The starting design is an 89-residue minibinder that rests two helices and its N-terminal loop against a 3-hydroxyacyl-[acyl-carrier-protein] dehydratase from an unclassified Mucilaginibacter.

Target sequence: MLQQHLFTFTDLQTEGDIVKTNIKLNPLHPIFKGHFPDNPILPGVCMMQMVKEVAEAYINKKIKLVLGQDLKFLSVINPEENTIIQIELKINIEGEEIRIGAQLLDNANVFFKFKGTFELCPIVL

Starting design: MAYDYRFSGKPLSKAQLARVIAYDFVESFPIVLGDENGEKAFVEFLKEFLENLLGVDASEAEERFLEYLKKGKEEAKELIAKDIEKLMN

Predicted starting complex, target first:
């Protein structure tokens, strides 16, 4: 969806029950021209989408967000200054219910904290 | 910081989640109001985003979203949020 054009990530690593990868942002993505001229800022909805896409890569199944339990936008992400972002996911799967806790961070900042409940996506009709 | 959407850690209601998405989308994504092609592109992007993230069927919402945008960004945010909440039910 947004992976190839706005951001990319590579091999997922597991440390205990935490799934980790690095996200490389594309500062030249058209979304940043409107938000804002000369001061690109990654929209918060894109951070939620990143959590979903990394989780789907790990689970190897499509999921949809059904409940947002906690959303904290702690620091602004400028893709020109924060081009590499670490993402960490804690995924708990109980049947078709998938609970995800996530953070977007680097060595200096925690940008975003998320807790949400997803469900396996049915085949789209 | 331009946007601070911190919440208290309680579960968000569907209405609150819909507002977070609608506000962030309208404020953050490039919209060319008054340009019919730009408005259609924004609404198509919003539709795809809602279907992907939330798994809702937004196929009939495009015309409504276009009408909301004609009212200006501030009113559009509220109308889009209410529409998203309905799609989630």
């Amino acid at each position: 969806m947004l992976q190839q054009h706005l951001f990319t990530f590579t091999d997922l690593q597991t440390e205990g029950d935490i799934v980790k990868t690095n996200i490389k942002l594309n500062p030249l993505h058209p979304i940043f021209k409107g938000h804002f001229p000369d001061n690109p800022i990654l929209p918060g909805v894109c951070m939620m989408q990143m959590v979903k896409e990394v989780a789907e890569a790990y689970i190897n199944k499509k999921i949809k967000l059904v409940l947002g339990q906690d959303l904290k936008f702690l620091s602004v992400i400028n893709p020109e200054e924060n081009t590499i972002i670490q993402i960490e996911l804690k995924i708990n799967i109980e049947g078709e219910e998938i609970r995800i806790g996530a953070q977007l961070l680097d060595n200096a900042n925690v940008f975003f904290k998320f807790k949400g409940t997803f469900e396996l996506c049915p085949i789209v009709l | 910081m331009a946007y601070d959407y911190r919440f208290s850690g309680k579960p968000l209601s569907k209405a609150q989640l819909a507002r977070v998405i609608a506000y962030d989308f309208v404020e953050s994504f490039p919209i060319v109001l008054g340009d019919e092609n730009g408005e259609k592109a924004f609404v198509e992007f919003l539709k795809e985003f809602l279907e992907n993230l939330l798994g809702v069927d937004a196929s009939e919402a495009e015309e409504r979203f276009l009408e909301y945008l004609k009212k200006g960004k501030e009113e559009a945010k509220e109308l889009i949020a209410k529409d998203i909440e309905k799609l989630m039910n």

The binder's loop makes backbone hydrogen bonds with target Gly68 and Leu71. In its first helix, Asp24 bonds to the backbone of target Gly44 and Val45, while its second helix reaches from the target's N-terminus to Leu65. All structures and binding effects here are computed estimates, untested by experiment. Each variant builds on the working design, the best so far.

## Position 41

What does alanine 41 to leucine do at a second-helix site with no steady target contact? Predicted binding is improved, and the substitution is kept. The leucine only grazes target Leu2 and Pro30, but the binder shifts, gaining contacts with target Ile31 and Phe32. That repositioning may matter more than the leucine's own packing.

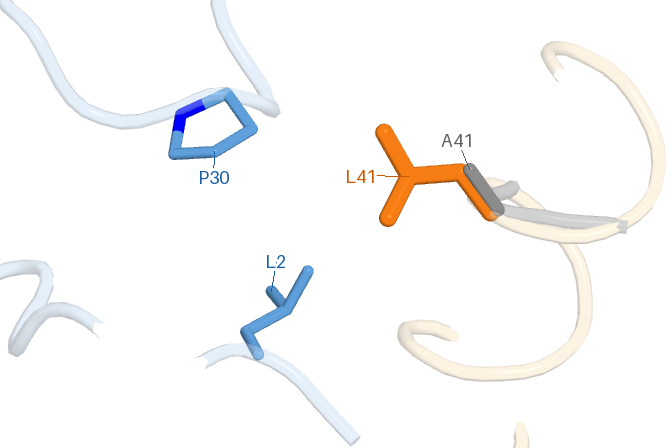
Alanine 41 (gray, overlaid on the new pose) to leucine (orange), with target Leu2 and Pro30 (blue). In every panel, a dashed line is a polar contact in that particular model; some don't hold up in repeat predictions, and the text doesn't count them.

## Position 30

How does proline 30 to asparagine affect a loop resting on target Phe32 and Gly34? It is predicted to be damaging. The variant cannot be placed reliably, perhaps because proline's rigid ring helped shape the loop.

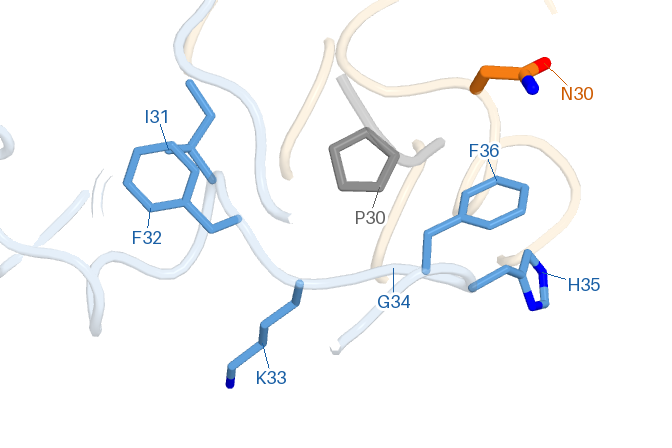
Proline 30 to asparagine, overlaid on the earlier pose, with target Ile31 through Phe36.

## Positions 49 and 53

What follows from phenylalanine 49 to glutamine plus leucine 53 to glutamate? In the second helix, the phenylalanine touches target Val45 and Gln49, and the leucine meets Met48, Lys52 and Leu65. Predicted binding is sharply reduced, and no dependable pose emerges. Lost hydrophobic packing is a plausible cause, though neither substitution can be blamed alone.

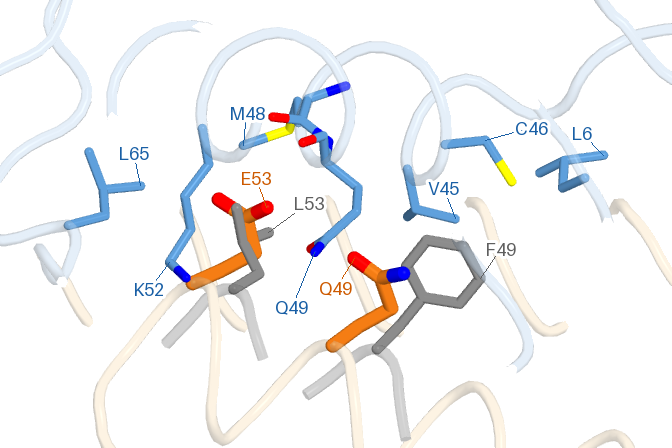
Phenylalanine 49 to glutamine and leucine 53 to glutamate, with target Val45, Met48, Gln49, Lys52 and Leu65.

## Position 52

What about asparagine 52 to serine, where the second helix has a backbone hydrogen bond to target Lys52? This is predicted to be advantageous and joins the working design. Serine hydrogen-bonds to target Gln49 and Lys52, suggesting that its short side chain suits the spacing of this polar pair.

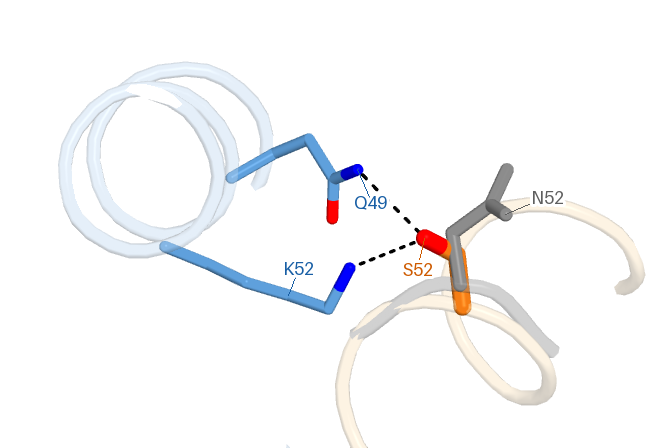
Asparagine 52 to serine, with target Gln49 and Lys52.

## Position 53

Does leucine 53 to isoleucine matter against target Met48, Lys52 and Leu65? It is predicted to be severely damaging. Isoleucine keeps those partners and the backbone bond to Leu65, while binder Pro11 loses target Gln69. The contacts do not explain so large an effect.

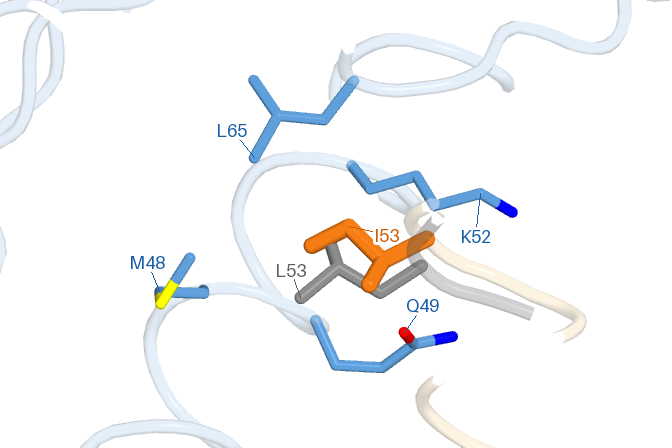
Leucine 53 to isoleucine, with target Met48, Lys52 and Leu65.

## Position 45

What happens with phenylalanine 45 to asparagine, which removes a second-helix ring from target His29, Pro30 and Ile31? Predicted binding is essentially unchanged, and the working design keeps phenylalanine. Asparagine touches target Met1 instead, and a new hydrogen bond from binder Ser28 to target His35 may offset the lost packing.

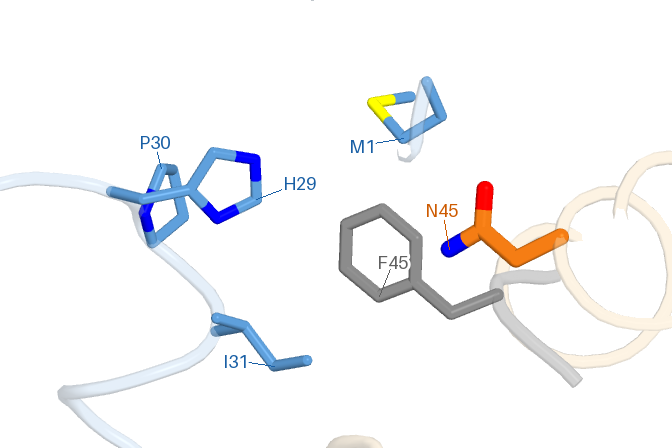
Phenylalanine 45 to asparagine, with target Met1, His29, Pro30 and Ile31.

## Position 24

How does aspartate 24 to leucine fare where the first helix bonds to the backbone of target Gly44 and Val45? Predicted binding is reduced. Leucine lies against target Val45 and Phe73, but its side chain cannot accept hydrogen bonds from backbone amides, which probably accounts for the loss.

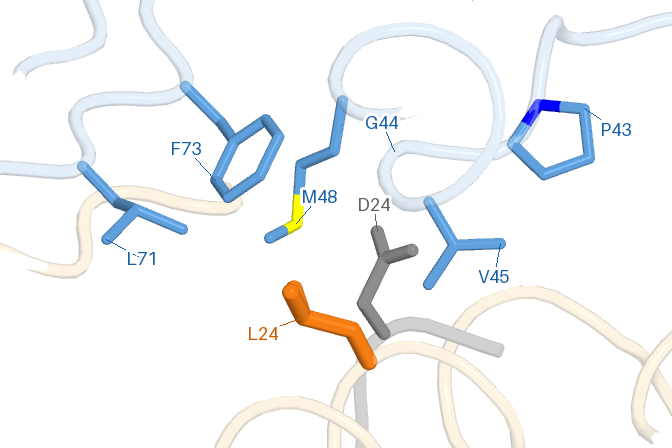
Aspartate 24 to leucine, with target Gly44, Val45 and Phe73.

## Position 6

What does arginine 6 to serine change where the N-terminal loop touches target Lys72? It is predicted to be advantageous and is carried forward. Serine retains that contact and adds a backbone hydrogen bond with target Leu71. Removing a positive charge beside the lysine may let the loop settle against this strand.

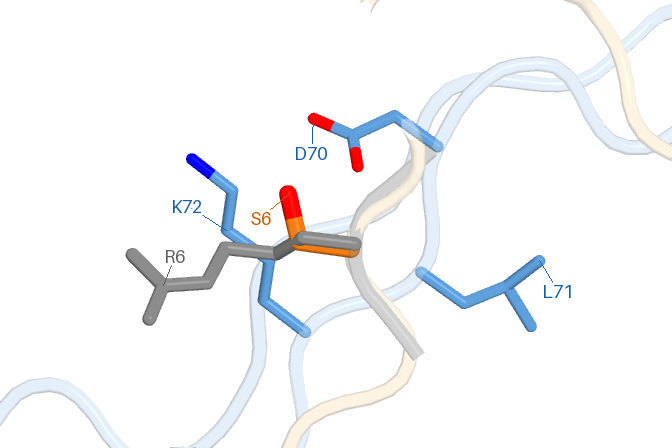
Arginine 6 to serine, with target Asp70, Leu71 and Lys72.

## Positions 20, 29, 49 and 67

What comes of combining valine 20 to phenylalanine, phenylalanine 29 to isoleucine, phenylalanine 49 to threonine and glutamate 67 to alanine? In the binder, first-helix Val20 brushes target Leu71 and Phe73, loop residue Phe29 meets target Ile31, and Phe49 covers target Leu2, Ile31, Val45, Cys46 and Gln49. Third-helix Glu67 has no lasting contact.

Predicted binding is improved, and all four are kept. Phe20 nestles against target Gly44, Val45, Met48 and Phe73, Ile29 meets target Pro43, and Thr49 hydrogen-bonds to target Gln3. Ala67 stays off the interface. The new ring may fill a hydrophobic patch better than valine, but this variant cannot apportion the credit.

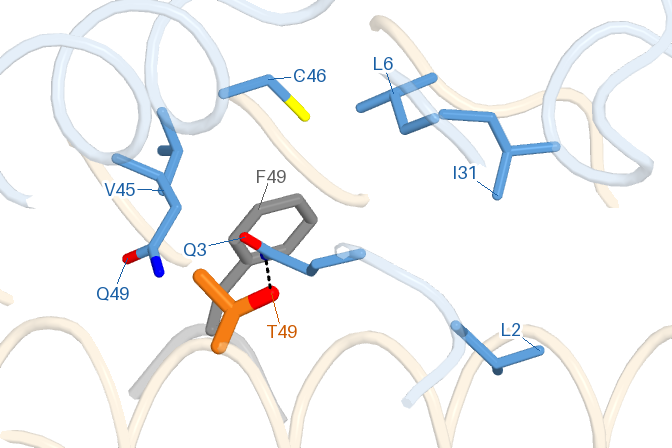
Phenylalanine 49 to threonine, with target Leu2, Gln3, Ile31, Val45, Cys46 and Gln49.

## Positions 45 and 48

How do phenylalanine 45 to histidine and glutamate 48 to tryptophan work together? The phenylalanine now touches target Leu2, Gln3, Ile31 and Cys46, while the glutamate, a helical turn away, meets Met1 and bonds to Leu2's backbone. The pair is predicted to be strongly damaging. Histidine retains only target Ile31, and tryptophan lies on target Met1 and Leu2 without the bond. Binder Thr49 also loses its hydrogen bond, so both packing and polar losses may contribute.

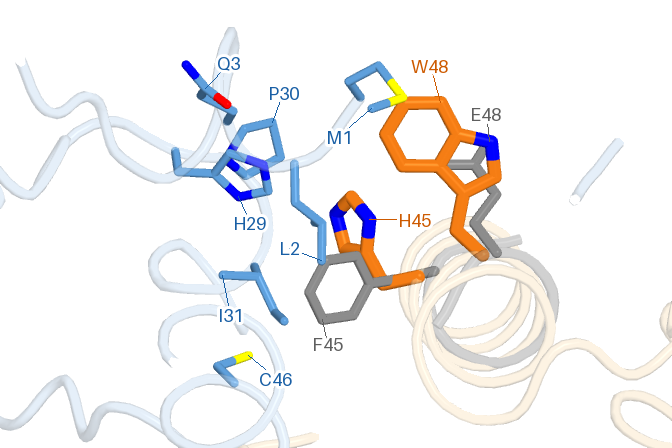
Phenylalanine 45 to histidine and glutamate 48 to tryptophan, with target Met1, Leu2, Gln3, Ile31 and Cys46.

## Position 24 beside Phe20

With Phe20 now in the binder, how does aspartate 24 to leucine fare? The aspartate touches target Pro43 and still bonds to Gly44 and Val45. Predicted binding is greatly reduced. Leucine again trades those bonds for contact with target Val45 and Phe73, and Phe20 loses target Met48. Hydrophobic contact seems a poor replacement here.

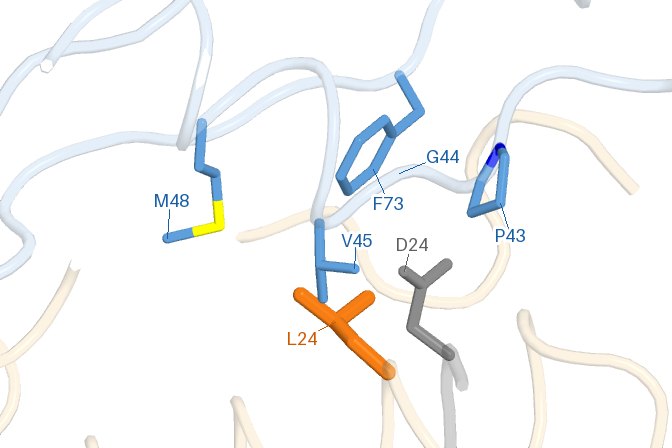
Aspartate 24 to leucine, with target Pro43, Gly44, Val45, Met48 and Phe73.

## A ring at position 24

What about aspartate 24 to tyrosine, against the same target stretch from Pro43 to Val45? It is predicted to be highly damaging. Tyrosine hydrogen-bonds to target His35 and the Gly44 backbone but misses Val45. Binder Ser28 and Ile29 both lose target Pro43, possibly displaced by the bulky ring.

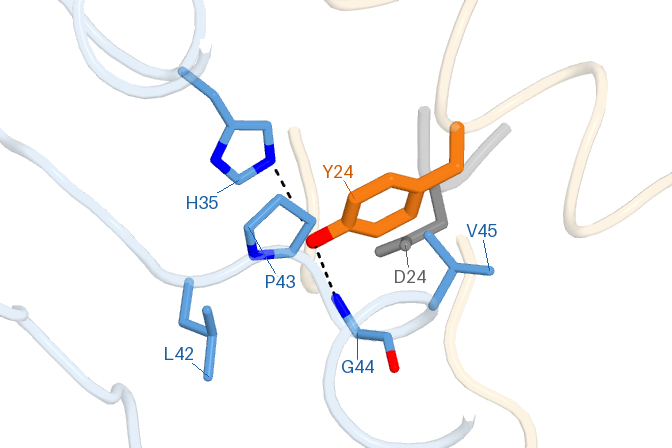
Aspartate 24 to tyrosine, with target His35, Pro43, Gly44 and Val45.

## Position 48

What does glutamate 48 to tryptophan do alone, at the contact with target Met1 and Leu2? Predicted binding is reduced, though less than when paired with histidine 45. Tryptophan turns to target Gln49, and the hydrogen bonds to target Leu2 and Gln3 disappear, which probably loosens this end of the interface.

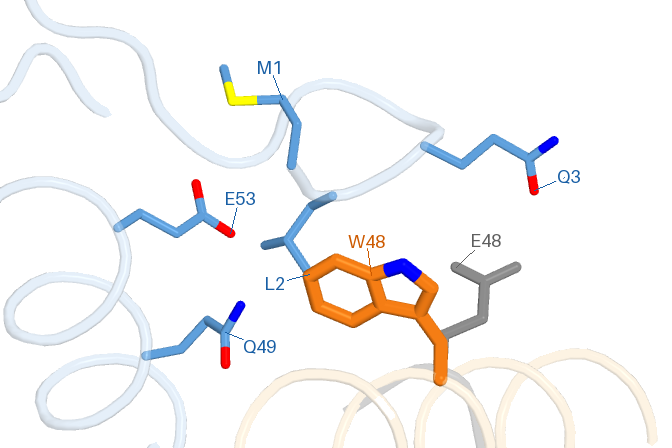
Glutamate 48 to tryptophan, with target Met1, Leu2, Gln3 and Gln49.

## A ring at position 49

What happens when threonine 49 to phenylalanine restores the original ring at a site now bonded to target Gln3? Predicted binding is steeply reduced. The ring contacts target Val45 and Gln49, but the bond is gone and binder Leu41 loses target Leu2 and Pro30. In this setting, a small polar residue appears to fit better.

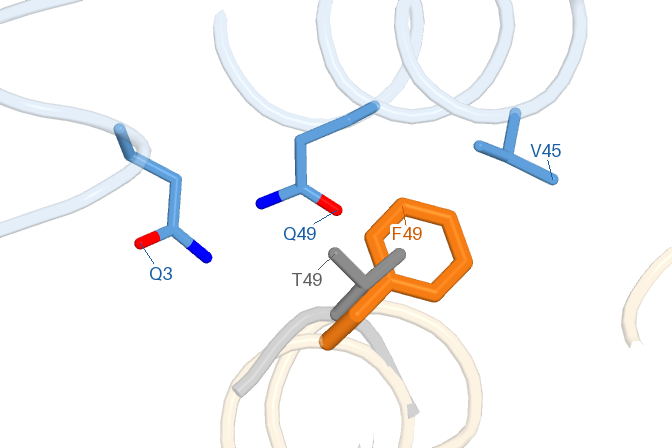
Threonine 49 to phenylalanine, with target Gln3, Val45 and Gln49.

## Leucine at position 49

How does threonine 49 to leucine fare at the same contact with target Gln3? It is predicted to be damaging, although less so than phenylalanine. Leucine touches target Leu2 and Val45, while binder Asp24 and Phe25 lose their packing against Val45. Added bulk and the missing hydroxyl could explain both results.

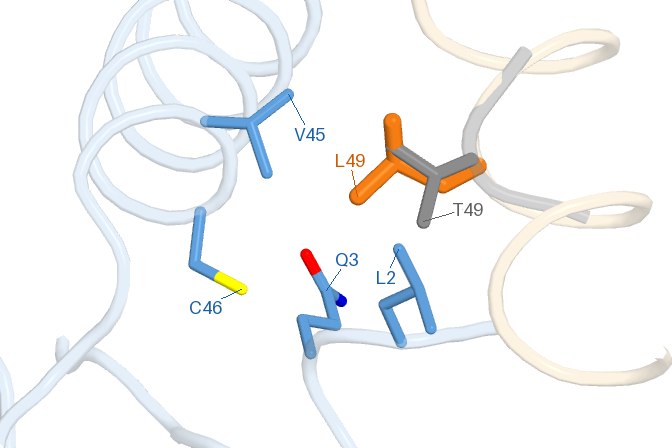
Threonine 49 to leucine, with target Leu2, Gln3, Val45 and Cys46.

## Positions 37 and 80

Do asparagine 37 to glutamate and isoleucine 80 to leucine matter, at sites in the second and fourth helices without steady target contacts? Together they are predicted to be advantageous, and both are kept. Neither new residue engages the target. Binder Phe45 regains target His29, but the contacts offer no clear explanation.

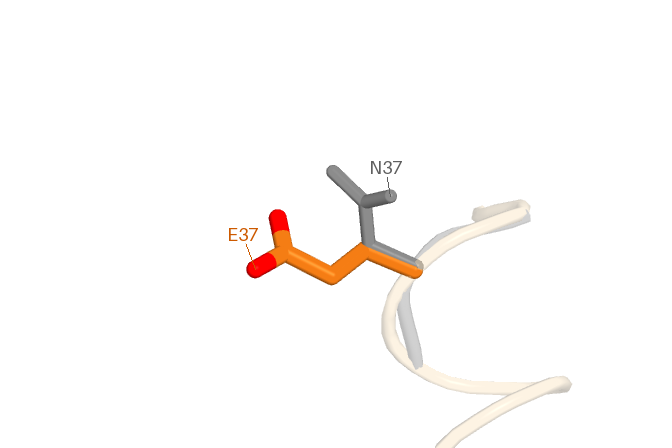
Asparagine 37 to glutamate, with no target residue near enough to show.

## What this target wants

That variant is the best overall, with a confidently modeled interface and predicted binding greatly improved over the start.

Final design: MAYDYSFSGKPLSKAQLARFIAYDFVESIPIVLGDEEGEKLFVEFLKETLESLLGVDASEAEERFLAYLKKGKEEAKELLAKDIEKLMN

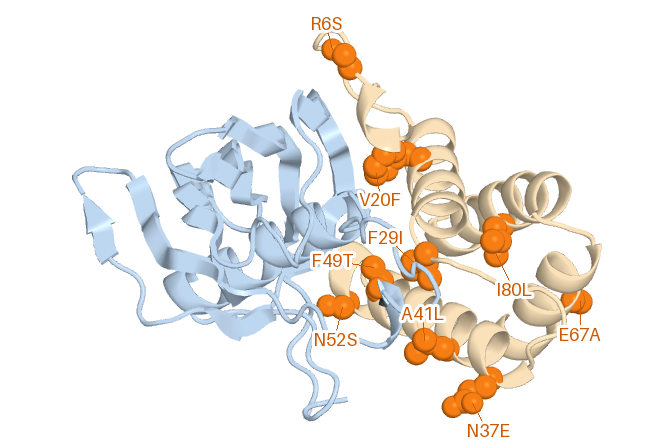
The final complex, with the target pale blue, the binder pale orange and side chains changed from the start as orange spheres.

The predictions favor a compact hydrogen-bond acceptor, aspartate, at binder position 24, facing the backbone of target Gly44 and Val45. Hydrophobic residues surround it: binder Phe20, Ile21 and Phe25 cover target Val45, and Ile29 meets target Pro43. The N-terminal loop follows the target from Leu67 to Phe73, with serine preferred to arginine at binder position 6.

Along the second helix, they favor leucine at 53 against target Met48, Lys52 and Leu65, small hydroxyl-bearing residues at 49 and 52, and glutamate at 48 beside target Met1. Binder Ser52 keeps its hydrogen bonds in the final model, whereas those of Glu48 and Thr49 appear only in earlier ones. Position 45 seems more forgiving, since asparagine is tolerated in an earlier working design.

The predictions argue against leucine or tyrosine at binder position 24, replacing the proline at 30 with asparagine, tryptophan at 48, large hydrophobic residues at 49 in the final setting, and even the modest step to isoleucine at 53.